Binder mutations at a charged and hydrophobic site on methionine–tRNA ligase

This site on methionine–tRNA ligase from Planctomycetota poses a mixed chemical problem. Its strands carry mostly hydrophobic or small side chains, while its loops present both basic and acidic groups. A binder has to cover the nonpolar surface while providing partners for any charges and backbone groups that it shields from water.

Target sequence: MAENQENEAGDAAEAETPITFDDFTKVELRTAKVLEVEPHPKADRLWLLKIDGGDEQRQIVAGVRSHYTADELLGKTIVVVWNLQPATIRGVESKGMLLAVQDGEVVRLLGPDGKVSPGCRVG

Starting minibinder, 82 residues: QKYSKEQLAVFRSMLAEAERAAKGYTSQERKDMKKDVEDIIEEALEKYGGDDFEAFKAEALKDFGEIILSYFQSGIRIRRNR

Co-folded model of the target and the binder:
């Protein structure tokens, strides 16, 4: 008898569900260095980040402006989901998503424990 | 500015959704997200003036999803609405 195979795997399930190693390998995480930081032209509380992913430079849009000044971001090495489907955010294309953690009212970016080159695979 | 009944319903629905989506974020992010949703609604009304409700709704919903996504990228809740 076939089990009921609802669409819980890979859908909007909120319960913690184990993923397969194959699922994990679908996500490309890499280090990237923040080269430029600009306010978003239509959304005052967003940053536009030009980032160096080693073999390619890109722009991402990030909602961390309440937690980081431009000077604090400039030159920082962050972790980026590199193969995220591009999005348009208030008229500006974003090609990737940085990773952060929240601890109460504090938000901090994920990055390497020490100095590394841009474009390293995280895994 | 006077909203149509249909526009008010979209406005209230988006504000309620923003409030739910912002649960668990910092207090400043909750304020920022609400303000951005209000700005999105005002911008859509300015563009479509109440003459084209479907264009108003489509524009507002597109921008709403994009704004919420950008704030998820700043925290551990990135999978909440995916």
């Amino acid at each position: 008898m076939a089990e009921n195979q609802e669409n819980e795997a890979g859908d909007a399930a909120e319960a913690e569900t184990p993923i397969t190693f194959d699922d994990f390998t679908k996500v490309e995480l890499r280090t990237a260095k923040v080269l430029e930081v600009e306010p978003h032209p239509k959304a005052d509380r967003l940053w536009l980040l030009k980032i160096d992913g080693g073999d390619e430079q890109r722009q991402i849009v990030a909602g961390v402006r309440s937690h980081y000044t431009a000077d604090e971001l400039l030159g920082k090495t962050i972790v980026v989901v590199w193969n995220l489907q591009p999005a348009t955010i208030r008229g500006v294309e974003s090609k990737g998503m940085l990773l952060a953690v929240q601890d109460g009212e504090v938000v901090r970016l994920l990055g390497p424990d020490g100095k590394v080159s841009p474009g390293c695979r995280v895994g | 500015q006077k909203y149509s009944k249909e526009q008010l319903a979209v406005f209230r629905s988006m504000l309620a959704e923003a409030e739910r989506a912002a649960k668990g974020y910092t207090s400043q992010e909750r304020k920022d997200m609400k303000k951005d949703v209000e700005d999105i609604i005002e911008e859509a009304l300015e563009k479509y003036g109440g003459d084209d409700f479907e264009a108003f709704k489509a524009e507002a919903l597109k921008d709403f999803g994009e704004i919420i996504l950008s704030y998820f990228q700043s925290g551990i809740r990135i999978r909440r609405n995916r």

All structures and binding effects described here come from computation rather than measurement. The starting binder meets the target through helix 2, the loop that precedes it, and helix 3. Each round mutates the running best, which changes only when a variant is predicted to improve on it.

Round 1. Y25F probably leaves the binder holding the target about as tightly as the starting design does. Tyrosine and phenylalanine at this loop position both only graze target Q102, which suggests that the hydroxyl contributes little.

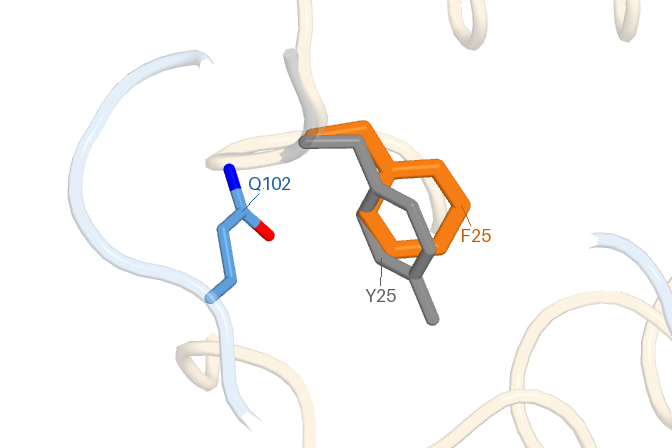
Y25F beside target Q102, with the old side chain in gray, the new one in orange and the target in blue. Only one of the repeated predictions is pictured each time, with dashes for its possible hydrogen bonds; the text counts only contacts that most of the models share.

Round 2. For the binder carrying T26R, association is predicted to be strongly disfavored relative to the running best. Binder T26, in the loop before helix 2, nestles against target H67, Q102 and E105. The variant has no reliable pose, so its contacts are unknown, but a long, charged side chain plausibly cannot fit where the small threonine does.

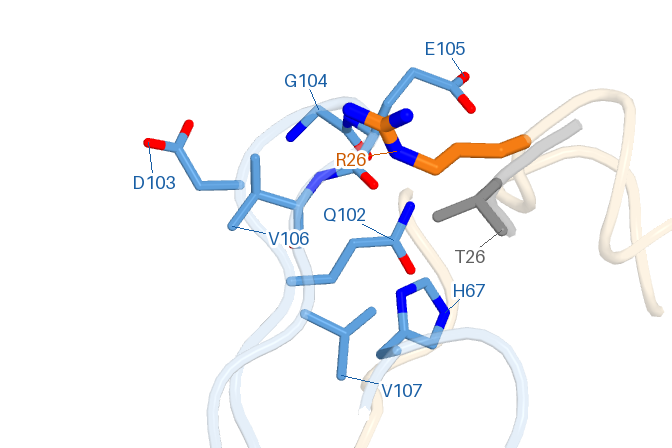
T26R laid onto the earlier design's pose, near target H67, Q102 and E105.

Round 3. If the binder is given G24S, it will likely bind much as before. Either loop residue makes a backbone hydrogen bond to target Q102, an interaction that needs no binder side chain. Elsewhere, binder D36 and D39 gain salt bridges to target R45 and binder E43 loses its bridge to target K42, without net benefit.

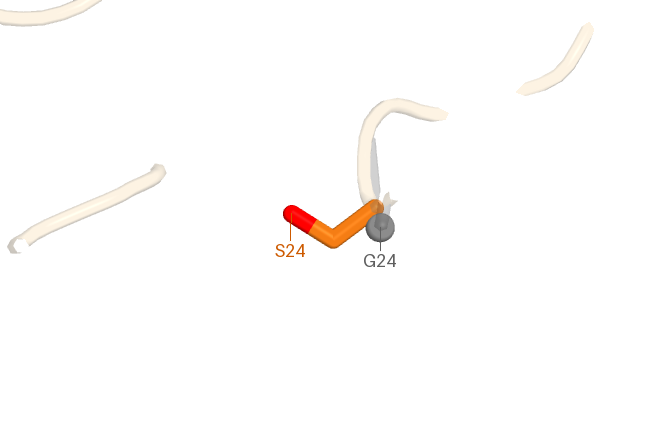
G24S, with no target residue close enough to be drawn.

Round 4. With R82N, predicted binding persists essentially unchanged. The binder's C-terminal arginine only brushes target D11, and the asparagine has no lasting contact. Around target R45, binder K35, D36 and D39 gain contacts while binder D32 loses its salt bridge, an apparently even exchange.

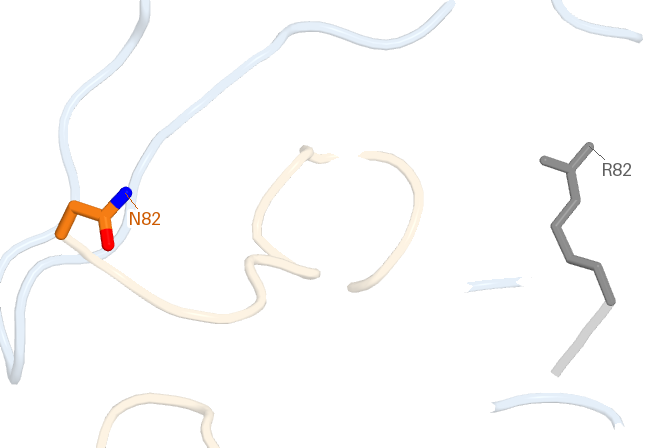
R82N, with the old binder laid onto the new pose and no target residue close enough to be drawn.

Round 5. Relative to the running best, I68V probably binds about the same. Although this position lies in helix 3, neither residue touches the target consistently, so the slightly shorter side chain appears to take nothing from the interface.

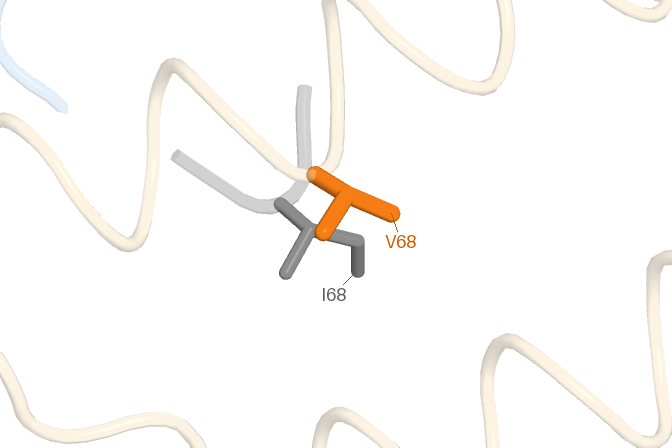
I68V, with no target residue near enough to appear.

Round 6. Y25P probably leaves the binder holding the target less tightly. The tyrosine makes only a glancing contact with target Q102, and the variant cannot be placed with confidence. Since phenylalanine is tolerated here, the likely cause is proline's restricted backbone, which could distort the loop that presents binder G24 and T26.

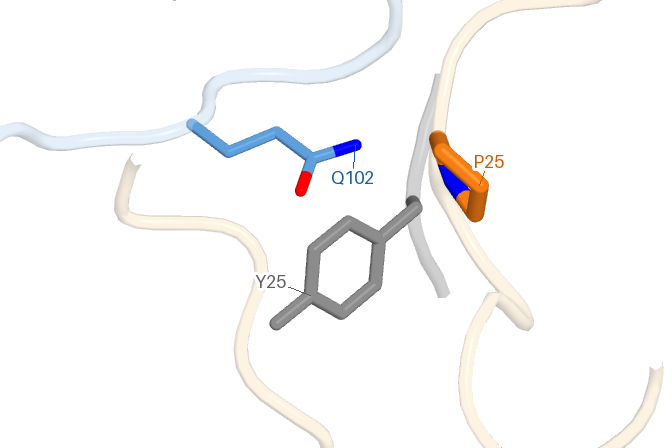
Y25P beside target Q102.

Round 7. For the binder carrying R80L, predicted association is on par with the running best. This arginine in the C-terminal loop scarcely reaches target E14, and leucine finds no stable partner, so the position appears peripheral. An added salt bridge between binder D36 and target R45 brings no evident advantage.

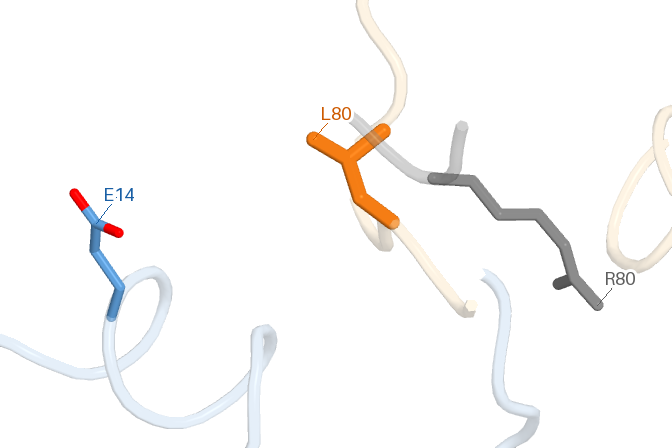
R80L near target E14.

Round 8. Given E29M, the binder will likely bind the target better, and this variant becomes the running best. The glutamate in helix 2 both hydrogen-bonds to and lies against target H67, whereas methionine keeps only the packing. Binder T26 now hydrogen-bonds to target H67 and, through its backbone, to target Q102, and binder I76 settles against target A100. Methionine may suit the site because it covers the histidine ring while leaving its hydrogen-bonding capacity to the threonine.

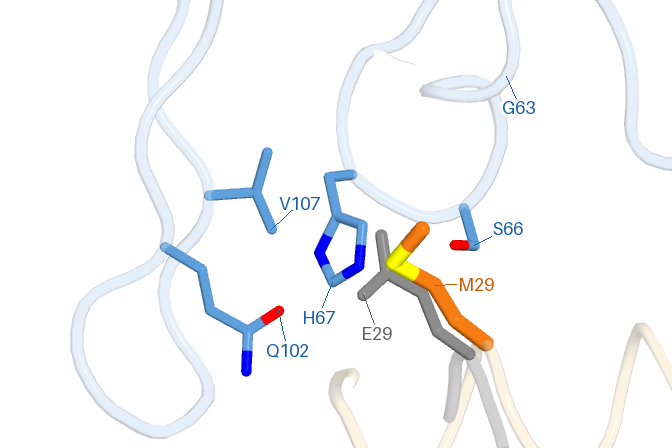
E29M with target S66, H67 and Q102.

Round 9. With T26K, predicted binding deteriorates relative to the running best. Lysine keeps the contact with target E105 but gives up threonine's packing and hydrogen bonds at target H67 and Q102. The pose shifts, and binder G24 and S27 lose their hydrogen bonds to target Q102 and E105, respectively. New contacts from binder Y71 to target R45 and binder S74 to target G63 apparently cannot compensate for the loosened loop.

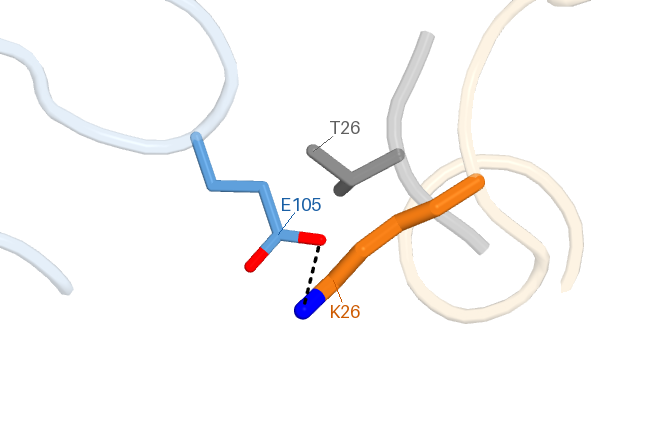
T26K beside target E105, with the old binder laid onto the new pose.

Round 10. Relative to the running best, T26I probably binds far worse. Isoleucine is β-branched like threonine, but it is larger and has no hydroxyl to offer target H67. No dependable pose emerges, though the arginine, lysine and isoleucine results together suggest that this position needs both small size and hydrogen bonding.

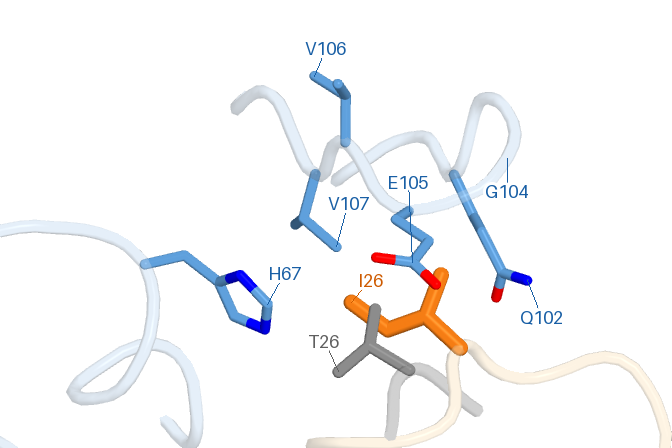
T26I among target H67, Q102 and E105.

Round 11. E66W probably leaves the binder holding the target much less tightly. Binder E66, in helix 3, lies along target T88 and I89 and hydrogen-bonds to the backbone of target R90. The variant's placement is uncertain, but a bulky indole is unlikely to replace a carboxylate as a hydrogen-bond acceptor.

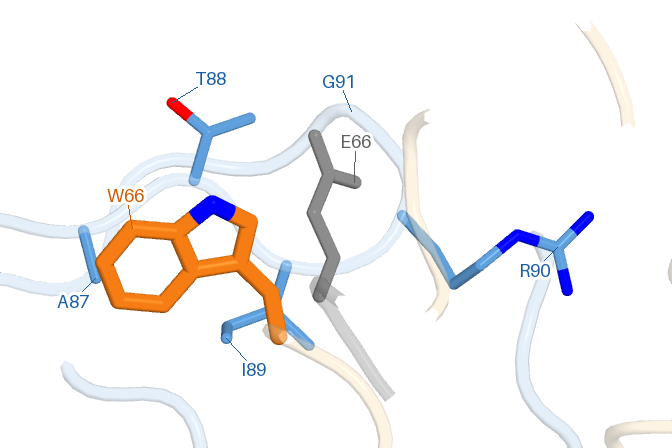
E66W laid onto the earlier design's pose, near target T88, I89 and R90.

Round 12. For the binder carrying I40V, association is predicted to be favored, making E29M/I40V the running best. Isoleucine at this helix 2 position hardly meets target R90, whereas the smaller valine rests against it. Binder Y71 gains packing on target L46 and G63, while binder I67 and I76 lose contact with target R90 and Q102, respectively. Trimming the side chain may let the helices seat more comfortably.

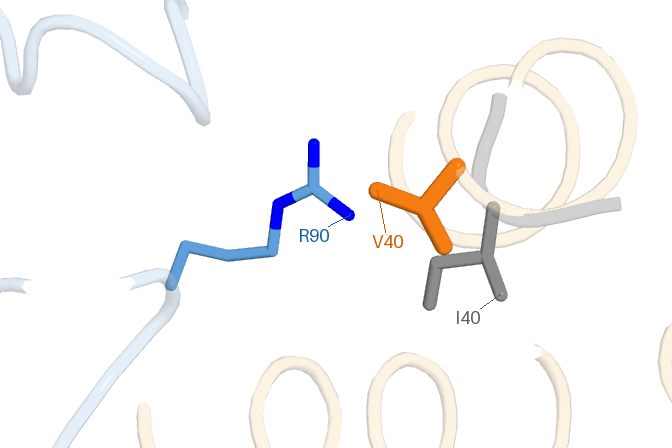
I40V beside target R90.

Round 13. If the binder is given G24Q, it will likely bind the target worse. The backbone hydrogen bond to target Q102 remains, and binder I76 regains contact with that residue, so the contacts do not explain the decline. The loop may simply accommodate glycine or serine more easily than a longer residue.

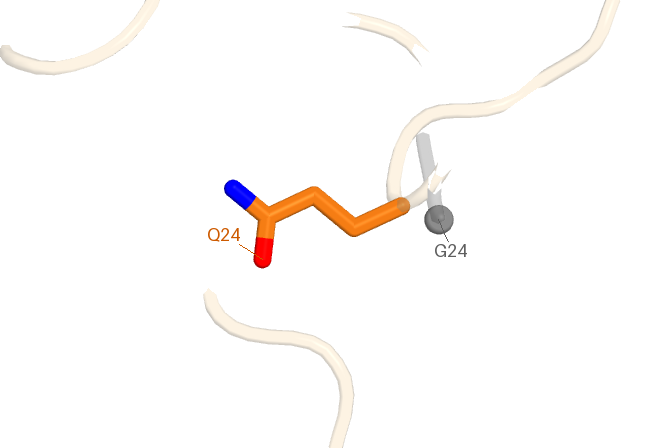
G24Q, with no target residue close enough to be drawn.

Round 14. With E66W, now on the E29M/I40V background, predicted binding deteriorates sharply. Tryptophan lies against target A87 and I89 but lacks glutamate's contact with target T88 and its hydrogen bond to the target R90 backbone. In the shifted pose, binder D63 bonds to that backbone instead, and binder Y71 and F72 gain contacts. However, binder T26 loses its backbone bond to target Q102, binder D39 its salt bridge to target R45, and binder L69 its packing on target I89. Accommodating the indole seems to disturb the whole interface.

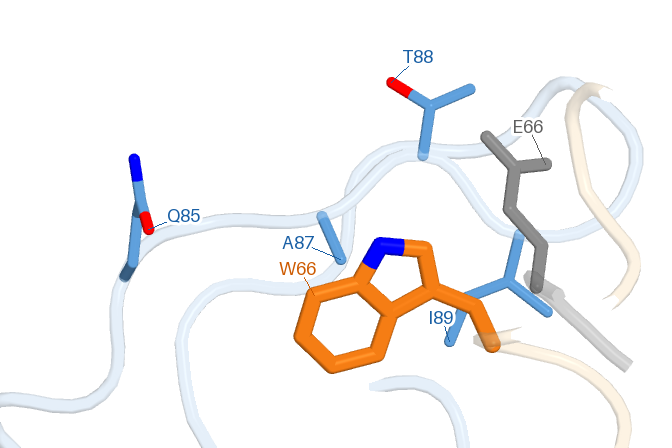
E66W near target A87, T88 and I89, with the old binder laid onto the new pose.

Round 15. Relative to the running best, E66I probably binds far worse. There is no trustworthy pose to inspect, but the isoleucine side chain cannot hydrogen-bond to the target R90 backbone. Because two nonpolar residues of very different size both fare badly, loss of the carboxylate is a likelier common cause than bulk alone.

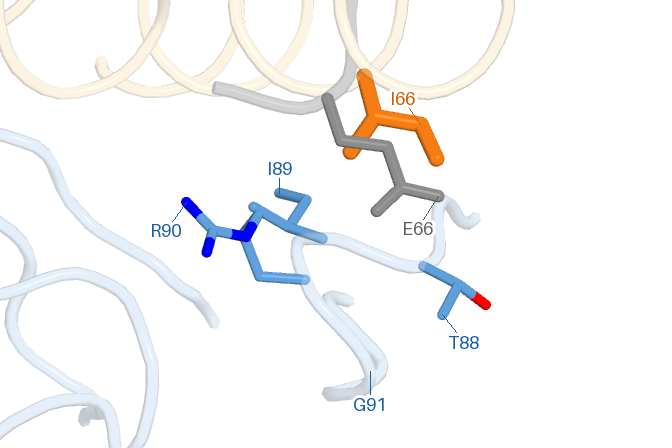
E66I with target T88, I89, R90 and G91.

Round 16. S70A probably leaves the binder holding the target more tightly, and E29M/I40V/S70A becomes the running best. Both residues at this helix 3 position sit against target L46 and I89. Alanine presumably avoids the cost of burying a hydroxyl among hydrophobic groups, and it also favors a helix. The gain comes even though binder D39 now lies near the like-charged target D44.

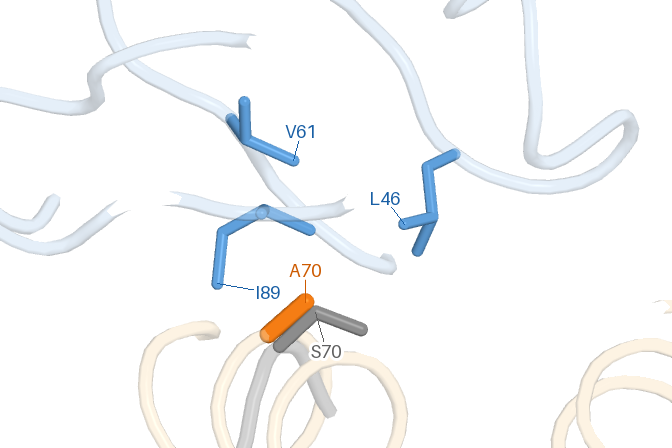
S70A with target L46, V61 and I89.

Round 17. For the binder carrying Y71A, association is expected to be strongly disfavored. The tyrosine in helix 3 covers target L46 and G63, whereas alanine merely skims target R45. Binder K35 loses its packing on target R45, binder D39 its salt bridge there, and binder D63 its packing on target R90. A new hydrogen bond from binder E66 to the target G91 backbone appears to be little compensation for the missing ring.

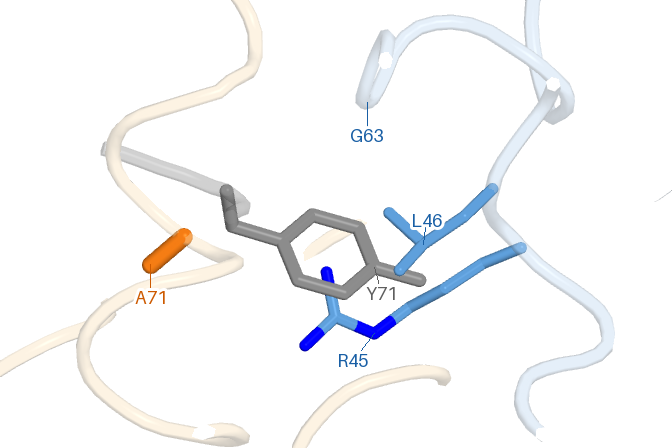
Y71A with target R45, L46 and G63.

Round 18. Given D39E, the binder will likely bind about as well as the running best. The longer acid in helix 2 keeps the salt bridge to target R45 and escapes the close approach to target D44, but binder S74 loses its hydrogen bond to the target G63 backbone. These effects may cancel, or both may be small.

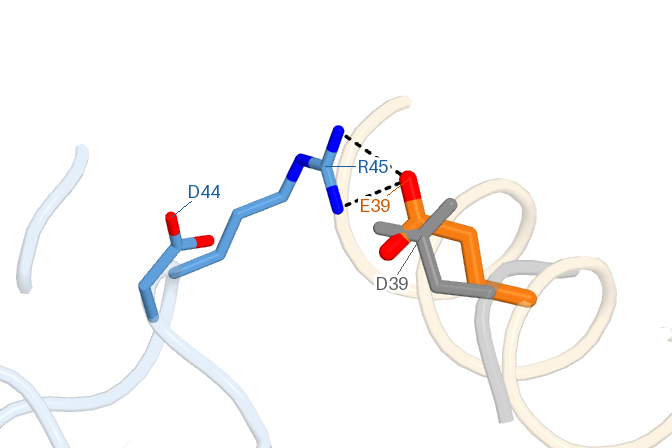
D39E beside target D44 and R45.

Round 19. With Q73W, predicted binding deteriorates. The glutamine in helix 3 contacts target L84 and M97, and tryptophan keeps both while also reaching target A87 and S94. The contacts alone do not account for the loss, although the rigid ring may crowd the site or shield polar groups from water.

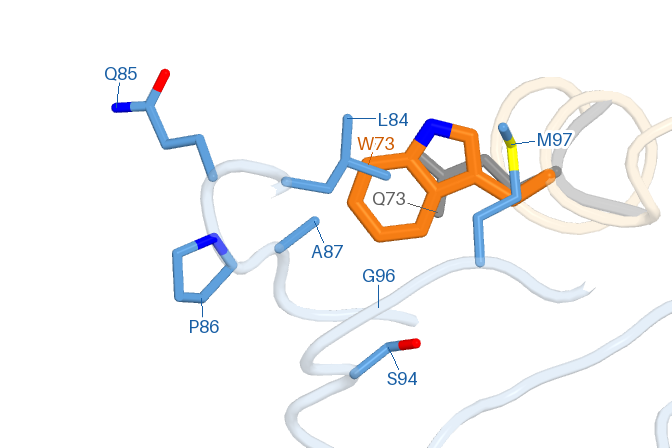
Q73W among target L84, A87, S94 and M97.

The best design overall is E29M/I40V/S70A. It is predicted to bind far better than the starting design, and its interface is modelled with confidence.

Final sequence: QKYSKEQLAVFRSMLAEAERAAKGYTSQMRKDMKKDVEDVIEEALEKYGGDDFEAFKAEALKDFGEIILAYFQSGIRIRRNR

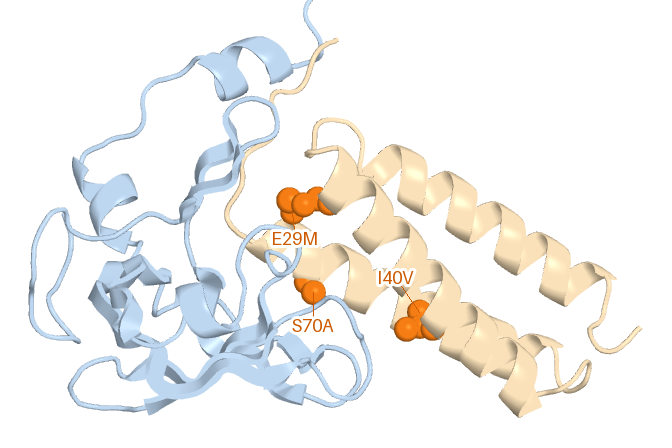
The final complex, with the target in pale blue, the binder in pale orange and the side chains changed by E29M/I40V/S70A as orange spheres.

The predictions favor a binder that meets the target's hydrophobic surface with closely sized side chains: small, nonpolar A70 against target L46 and I89, and aromatic Y71 over target L46 and G63. Nearby, they favor binder E66 as a hydrogen-bond acceptor for the target R90 backbone, with compact binder V40 against that arginine. At target H67, Q102 and E105, the preferred binder arrangement is a loop with a small residue at 24 and the hydroxyl-bearing T26, followed by S27 and nonpolar M29. Acids partner the target's arginines in the final model, with binder D32, D36 and D39 at target R45 and binder E43 and D63 at target R90, although extra salt bridges do not reliably improve predicted binding.

The predictions are indifferent to the conservative changes tried at binder positions 25, 39 and 68 and to the replacements tried at 80 and 82. They disfavor long basic residues or isoleucine at 26, nonpolar residues at 66, proline at 25, glutamine at 24, tryptophan at 73 and removal of the ring at 71.